The starting design is a 63-residue minibinder that lays two helices against a putative ABC transport system ATP-binding protein from Actinomycetes.

Target sequence: MEFACELLGVRKTYGDRPVLTDFDLRIRKGEFVVLTGASGTGKSTVLNLIGLLDAPDSGQVRILGEQAPRPRTRAANLQRRYRLGYLFQNFALIDNESVAHNLRVALTYAERGTPKRERIAQALARVGMPGAGDRRVFSLSGGEQQRVAVARLLLKPCDIVLADEPTGSLDAENREVILDLLGKLNESGKTIIVATHDDAVAERCSRVEVLCTRRPTGRNQKQ

Starting binder: DEEDEEDLKELKRFYKKMEKKAERIEKEVKKGNKKFEKQLKYIKAYLVEIKDLYEDLLELLDE

Structure prediction before any mutation:
């Protein structure tokens, strides 16, 4: 019973606006957790803290049982490189490059001699895009681009997948494909953490965590 | 070796293109378009990772 990540007594403020106050969250390895709540309640902030893209103002963040390194350090780079995977909308794809080129970067960390072309073809088949390697990303629909982003996750080493509104711009058919793929990643043992307001995603998860508006003095009110 | 030299070339090419994308997104953030702020943060961290790996591979080839 090991944790994938823990936020313990976390405080985070942007300027004068507190976003997280005395915030606790523990996620076990292999969970599929949905973070939900109104805009501005801290969903993206929680993902950024777990993803080592930001640091808490106070409190503790732990990743796979270890204290999280500061975001702008080599230790944080190594954690993101080997342990963390992001599924944003398709912003991390190079539009004027081929699908295969965009996927090859995920295999830079692979051992020398890895059959990269075969690995890419297999990942594309798994996301329902067999043979798409030579297509330019700009020729793809938004749903196809999101499938390429998932294929890149399949190729990258990671234990924890962080997804921010992964289906927010997709039609119903493509949404179901992405949700199925996230479910398969979770079944393979990965921890999935999704920030969304989409009820269909909440129906697929093992746990829903509802974030509320900030409570500036919540710790001092406990008995 | 030739696989490592190809990886360096591809990393450098990918880095340059992602850097240009980051510059476009940064302009949107400066105009006040807040929806791009988290994408910019992620892309900047990713650029650091790629550069770090490029420098590691470059040192390996110089040996």
């Amino acid at each position: 019973m090991e944790f994938a990540c823990e936020l313990l007594g976390v405080r985070k403020t942007y300027g004068d606006r507190p976003v997280l106050t005395d915030f606790d969250l523990r996620i076990r390895k292999g969970e599929f957790v949905v973070l939900t709540g109104a805009s501005g309640t801290g969903k993206s902030t929680v993902l950024n803290l777990i993803g080592l893209l930001d640091a808490p103002d106070s409190g503790q963040v732990r990743i796979l049982g270890e204290q999280a390194p500061r975001p702008r350090t080599r230790a944080a780079n190594l954690q993101r490189r080997y342990r963390l995977g992001y599924l944003f909308q398709n912003f991390a794809l190079i539009d004027n490059e081929s699908v295969a080129h965009n996927l090859r970067v995920a295999l830079t960390y692979a051992e020398r001699g890895t059959p990269k072309r075969e690995r890419i073809a297999q990942a594309l088949a798994r996301v329902g895009m067999p043979g798409a390697g030579d297509r330019r990303v700009f020729s793809l629909s938004g749903g196809e681009q999101q499938r390429v982003a998932v294929a890149r996750l399949l190729l990258k080493p990671c234990d924890i997948v962080l997804a921010d509104e992964p289906t927010g711009s997709l039609d119903a058919e493509n949404r179901e494909v992405i949700l199925d793929l996230l479910g398969k990643l979770n079944e393979s043992g990965k921890t999935i953490i999704v920030a969304t307001h989409d009820d269909a995603v909440a129906e697929r998860c093992s746990r829903v965590e509802v974030l509320c508006t900030r409570r500036p003095t919540g710790r001092n009110q406990k008995q | 070796d030739e696989e490592d030299e190809e990886d360096l070339k591809e990393l450098k090419r990918f880095y340059k293109k992602m850097e240009k994308k980051a510059e476009r997104i940064e302009k949107e953030v400066k105009k006040g378009n807040k929806k791009f702020e988290k994408q910019l943060k992620y892309i900047k961290a990713y650029l650091v990772e790629i550069k770090d790996l490029y420098e590691d591979l470059l040192e390996l080839l110089d040996e």

On the binder's first helix, Leu11, Phe14 and Met18 cover the target's Ala92, Ile94 and Val105, flanked by salt bridges. On the second, Tyr42 rests against the target's Tyr86 and Phe88, while Asp56 pairs with the target's Arg74. All structures and outcomes here come from computation, and none is measured. Each round mutates the best binder so far, called the reference.

Q: What does Asp7Lys do in the first helix?

A: The modelled interface holds level, so the reference stays. Lysine gives up a salt bridge to the target's Lys116 and puts like charges close together, but a hydrogen bond to the target's Thr108 backbone may compensate.

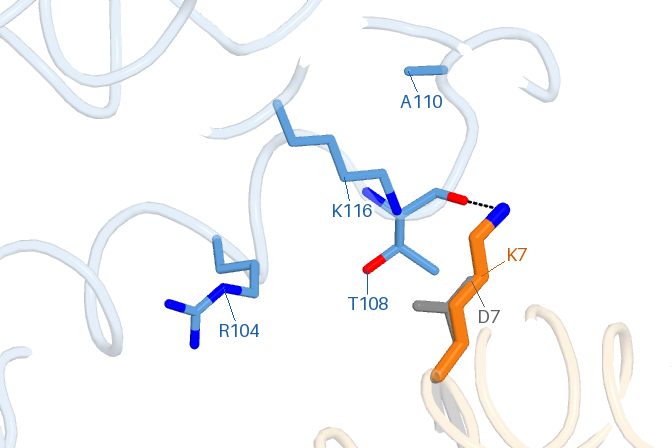
Asp7Lys near the target's Thr108 and Lys116, with the old side chain gray, the new orange and target residues blue. Only one of the repeated predictions is pictured each time, with dashes for its possible hydrogen bonds; only those that persist from model to model count as bonds in the text.

Q: How does Val48His + Asp52Gln fare in the second helix?

A: Little changes, and neither is kept. Both positions start with scant contact. Histidine now hydrogen-bonds to the target's Asn77, and glutamine to Arg74 and Asn77, so extra bonds need not bring an advantage.

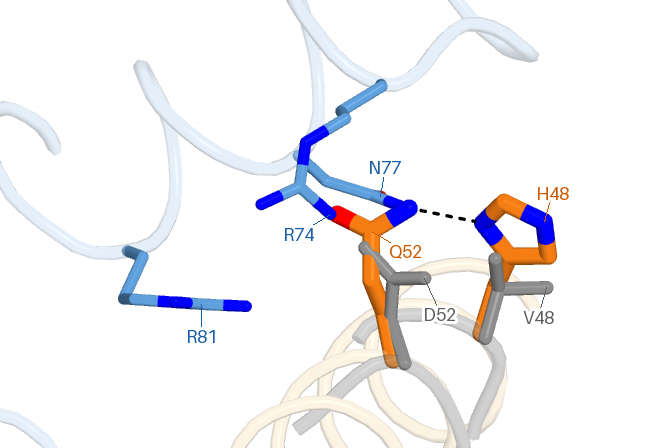
Val48His + Asp52Gln with the target's Arg74, Asn77 and Arg81.

Q: What about Glu3Tyr, near the N-terminus?

A: The result is about even, and the reference stands. Glutamate lies against the target's Arg112 and bonds to the Gly113 backbone. Tyrosine bonds to the target's Thr108 backbone instead, apparently a fair exchange.

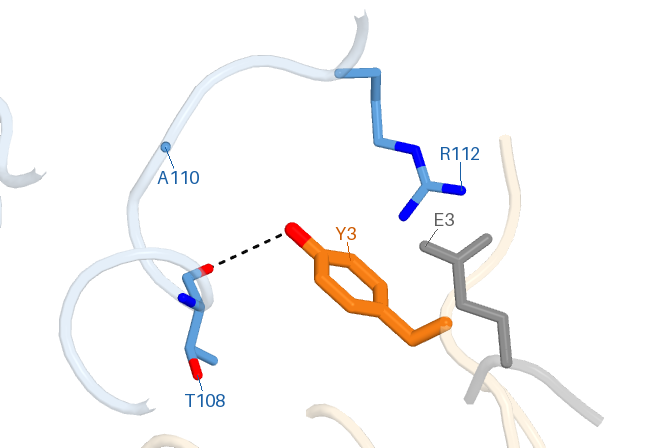
Glu3Tyr near the target's Thr108 and Arg112, with the old binder overlaid on the new pose.

Q: Does Asp56Glu make a difference?

A: Hardly any, so aspartate stays. The longer acid keeps the salt bridge to the target's Arg74 and adds some packing, suggesting that either length serves.

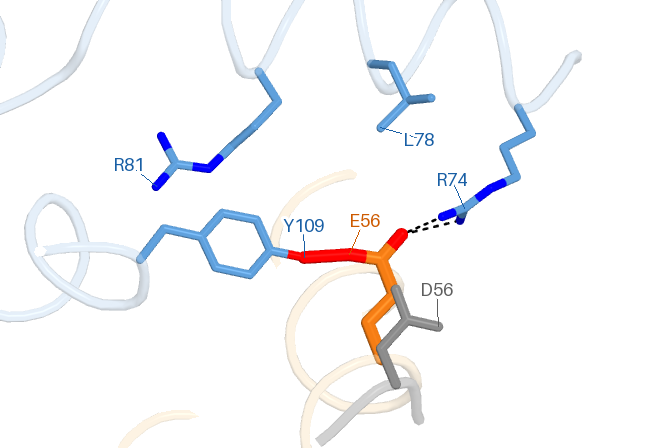
Asp56Glu beside the target's Arg74 and Arg81.

Q: What follows from Phe14Asn?

A: The modelled interface deteriorates, and the mutation is dropped. Phenylalanine packs against the target's Ile94 and Asn102. Asparagine still touches Ile94 and hydrogen-bonds to His101, but a polar amide is probably poor cover for this largely hydrophobic patch.

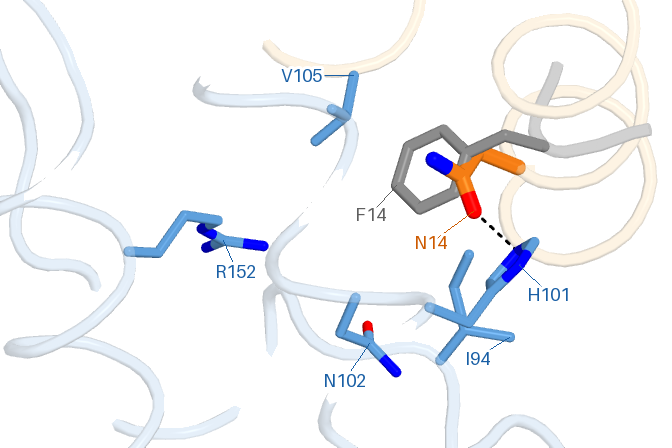
Phe14Asn among the target's Ile94, His101, Asn102 and Val105.

Q: And Glu10Ile?

A: Things stay much as they are, including the reference. Glutamate has no lasting contact, and isoleucine leans on the target's Arg104 without evident benefit.

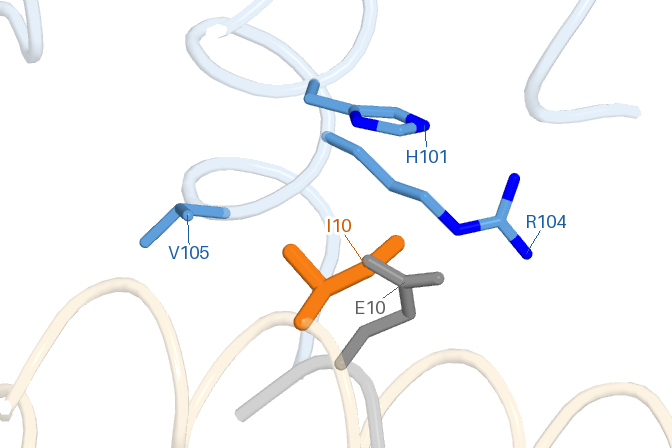
Glu10Ile near the target's His101, Arg104 and Val105.

Q: Where does Glu49Arg + Leu53Phe lead?

A: To a modelled interface that deteriorates, so both are discarded. Arginine reaches the target's Tyr86, where glutamate had no stable partner. Phenylalanine keeps leucine's contact with the target's Tyr109, adding a hydrogen bond there and packing against Arg81. Positive charge near the target's arginines may be costly, but the two effects cannot be separated.

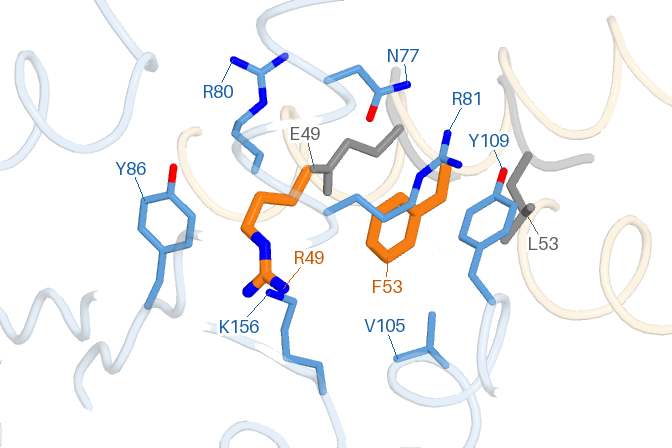
Glu49Arg + Leu53Phe with the target's Arg80, Arg81, Tyr86 and Tyr109.

Q: What happens with Lys21Arg?

A: The modelled interface deteriorates, and lysine is retained. Its amino group hydrogen-bonds to the backbone of the target's Phe91 and Leu93, whereas arginine merely rests on Phe91. The charge is the same, so this loop probably prefers lysine's geometry.

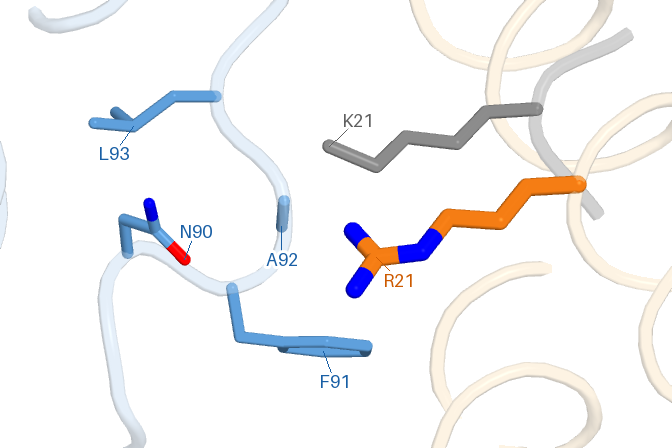
Lys21Arg beside the target's Phe91, Ala92 and Leu93.

Q: How is Arg13Tyr received?

A: With no real change, leaving the reference in place. The salt bridge to the target's Glu97 becomes a hydrogen bond, and the ring packs against Glu97 and His101. The binder's Lys17 also loses its bridge to Glu97, a loss the new contacts may offset.

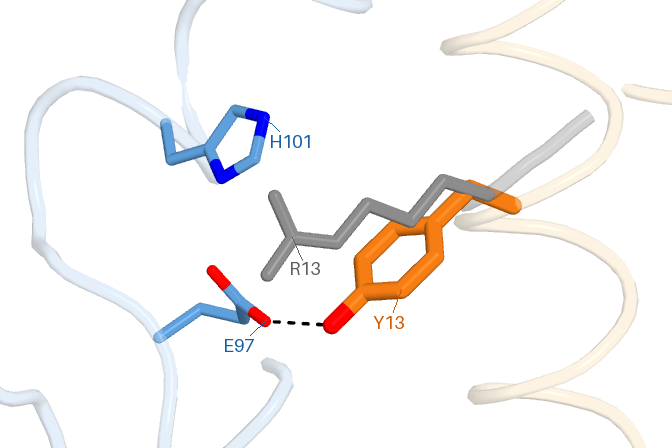
Arg13Tyr with the target's Glu97 and His101.

Q: What comes of Phe14Val + Gln39Val?

A: The modelled interface is comparable, and the pair is not adopted. Val39 loses most of glutamine's contact with the target's Phe91, while Val14 packs against the target's Ile94 and Val105. Set beside the asparagine result, this suggests that position 14 needs hydrophobicity more than a ring.

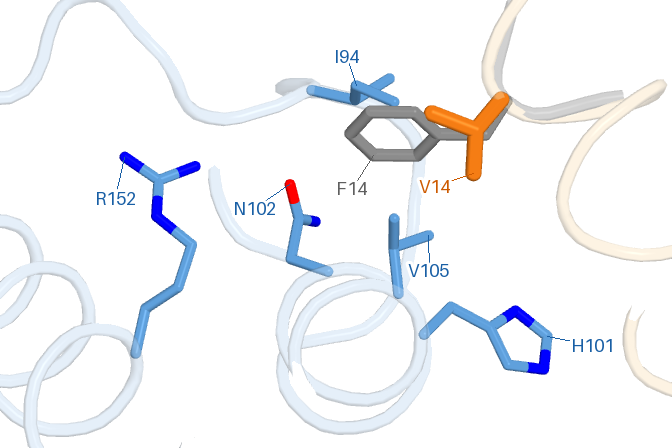
Phe14Val among the target's Ile94, Asn102 and Val105.

Q: Does Arg13Lys matter?

A: Not appreciably, so arginine remains. Lysine only grazes the target's Glu97 and His101. As with tyrosine, the salt bridge at position 13 appears dispensable.

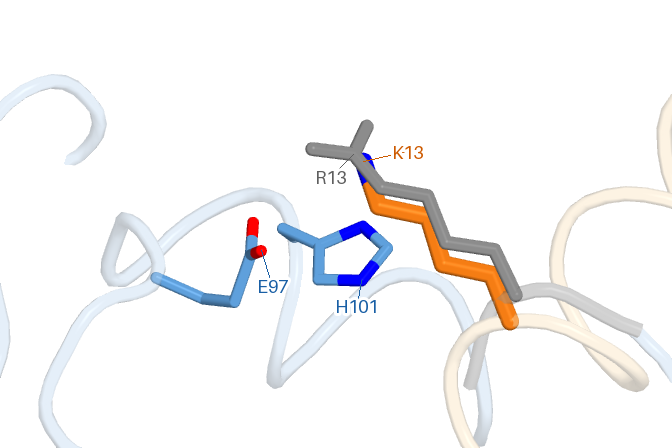
Arg13Lys near the target's Glu97 and His101.

Q: What is the effect of Tyr46Trp, midway along the second helix?

A: The modelled interface improves, and this becomes the reference. Tyrosine scarcely reaches the target's Val105 and Arg152, while tryptophan packs against both. The larger ring plausibly fills unused space, offering a broad face to valine and to arginine's long side chain.

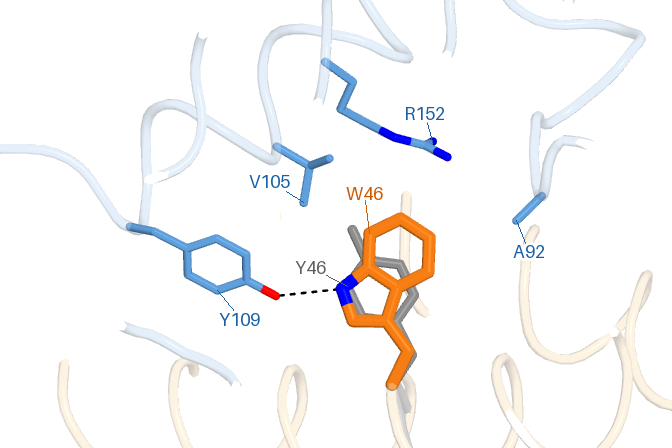
Tyr46Trp among the target's Val105, Tyr109 and Arg152.

Q: With Trp46 in place, what does Asp52Glu + Leu53His do?

A: The modelled interface improves, and both are carried forward. In the reference, Asp52 bridges to the target's Arg74 and Arg81. Glutamate keeps the Arg74 bridge, packs against Arg74 and Asn77, and hydrogen-bonds to Asn77. Histidine preserves leucine's packing on the target's Arg81, Thr108 and Tyr109, and adds a bond to the Thr108 backbone. Packing combined with polar bonds seems to suit this surface, though neither mutation can claim the credit alone.

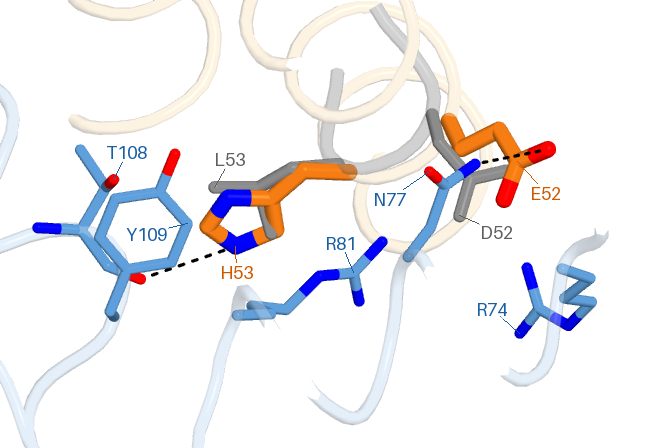
Asp52Glu + Leu53His with the target's Arg74, Asn77, Arg81, Thr108 and Tyr109.

Q: How does Lys41Trp turn out?

A: The modelled interface deteriorates sharply, and the reference is unchanged. Lysine lies against the target's Leu53 and pairs with its Asp54. With tryptophan, no reliable binding pose is predicted, so lost charge and excess bulk are only possible explanations.

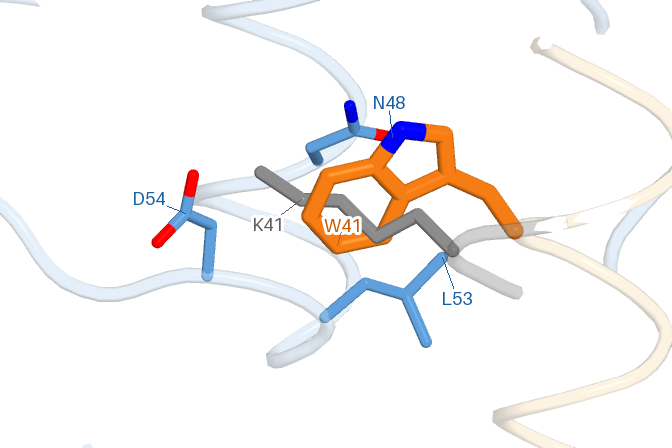
Lys41Trp with the target's Asn48, Leu53 and Asp54.

Q: What about Asp7Glu?

A: It is essentially a tie, and aspartate stays. Glutamate keeps the packing on the target's Thr108 and the bridge to Lys116, and adds a bridge to Arg112. Since lysine is tolerated too, charge at position 7 seems to count for little.

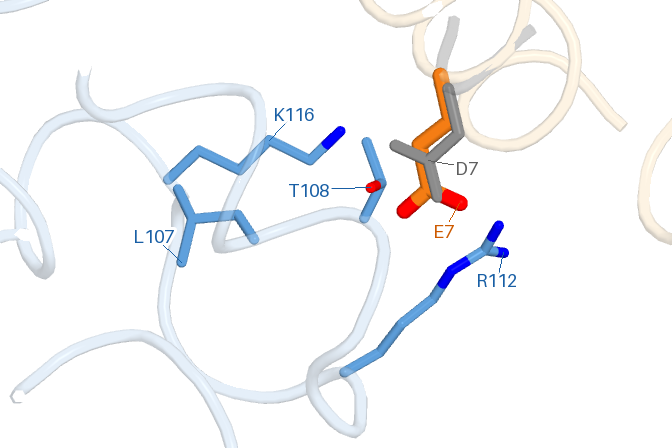
Asp7Glu near the target's Thr108, Arg112 and Lys116.

Q: What does Val48Asp change?

A: Very little, and it is set aside. Both side chains just brush the target's Asn77, so position 48 is probably peripheral.

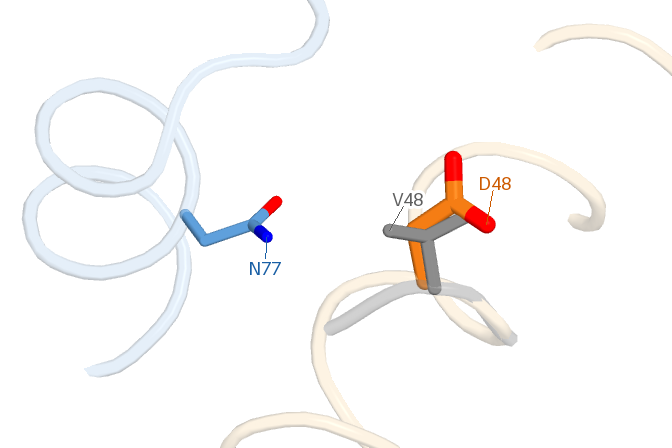
Val48Asp beside the target's Asn77.

Q: How does the binder respond to Phe14Glu + Trp46Ile?

A: The modelled interface deteriorates severely, and both are rejected. In the reference, Phe14 covers the target's Ile94 and Val105, while Trp46 packs against Val105 and Arg152 and hydrogen-bonds to Tyr109. The mutant has no dependable predicted pose. Burying an acid or shrinking the large ring could each be responsible.

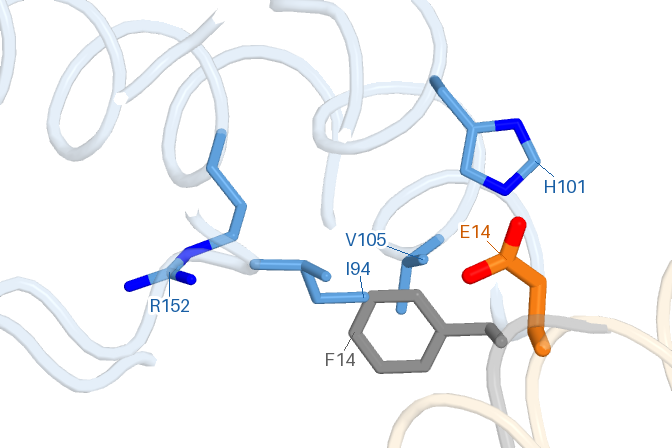
Phe14Glu with the target's Ile94, His101, Val105 and Arg152.

Q: What results from Asp4Leu?

A: The modelled interface improves, making this the reference. Aspartate's salt bridge to the target's Arg112 disappears, and leucine hardly touches that residue. Elsewhere, the binder's Glu3 and Asp7 gain bridges to the target's Lys116 and Arg104, while other bridges vanish. These contacts do not clearly explain the gain, though leucine may steady the helix.

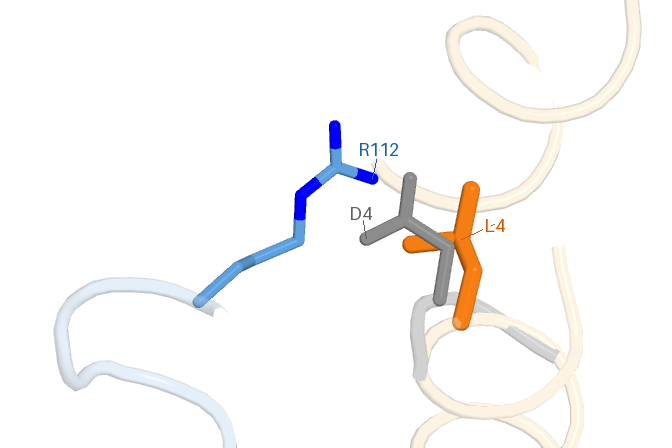
Asp4Leu beside the target's Arg112.

The best design overall carries Asp4Leu + Tyr46Trp + Asp52Glu + Leu53His. Its modelled interface improves greatly on the start and is predicted with confidence.

Final binder: DEELEEDLKELKRFYKKMEKKAERIEKEVKKGNKKFEKQLKYIKAWLVEIKEHYEDLLELLDE

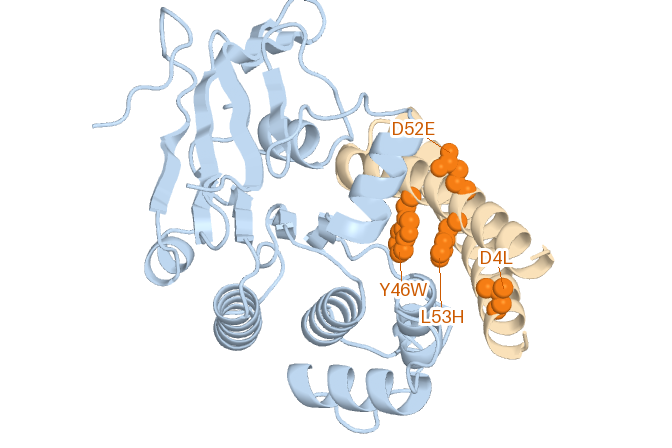
The final complex, with the target pale blue, the binder pale orange and the changed side chains as orange spheres.

What does this target want from a binder? The predictions favor a hydrophobic centre, with a nonpolar residue at binder position 14 over the target's Ile94 and Val105, and tryptophan at 46 against Val105 and Arg152. Tyr42, never varied, covers the target's Tyr86 and Phe88. They also favor lysine at 21 for the target's loop backbone and at 41 near its Leu53 and Asp54. Glutamate at 52 together with histidine at 53 suits the target's Arg74, Asn77 and Thr108, with an acid at 56 alongside. Leucine is preferred to aspartate at 4, for uncertain reasons.

The models argue against polar residues at 14, arginine at 21, tryptophan at 41, and arginine at 49 combined with phenylalanine at 53. Positions 3, 7, 10, 13 and 48 tolerate the substitutions tried, and extra contacts there bring no predicted advantage.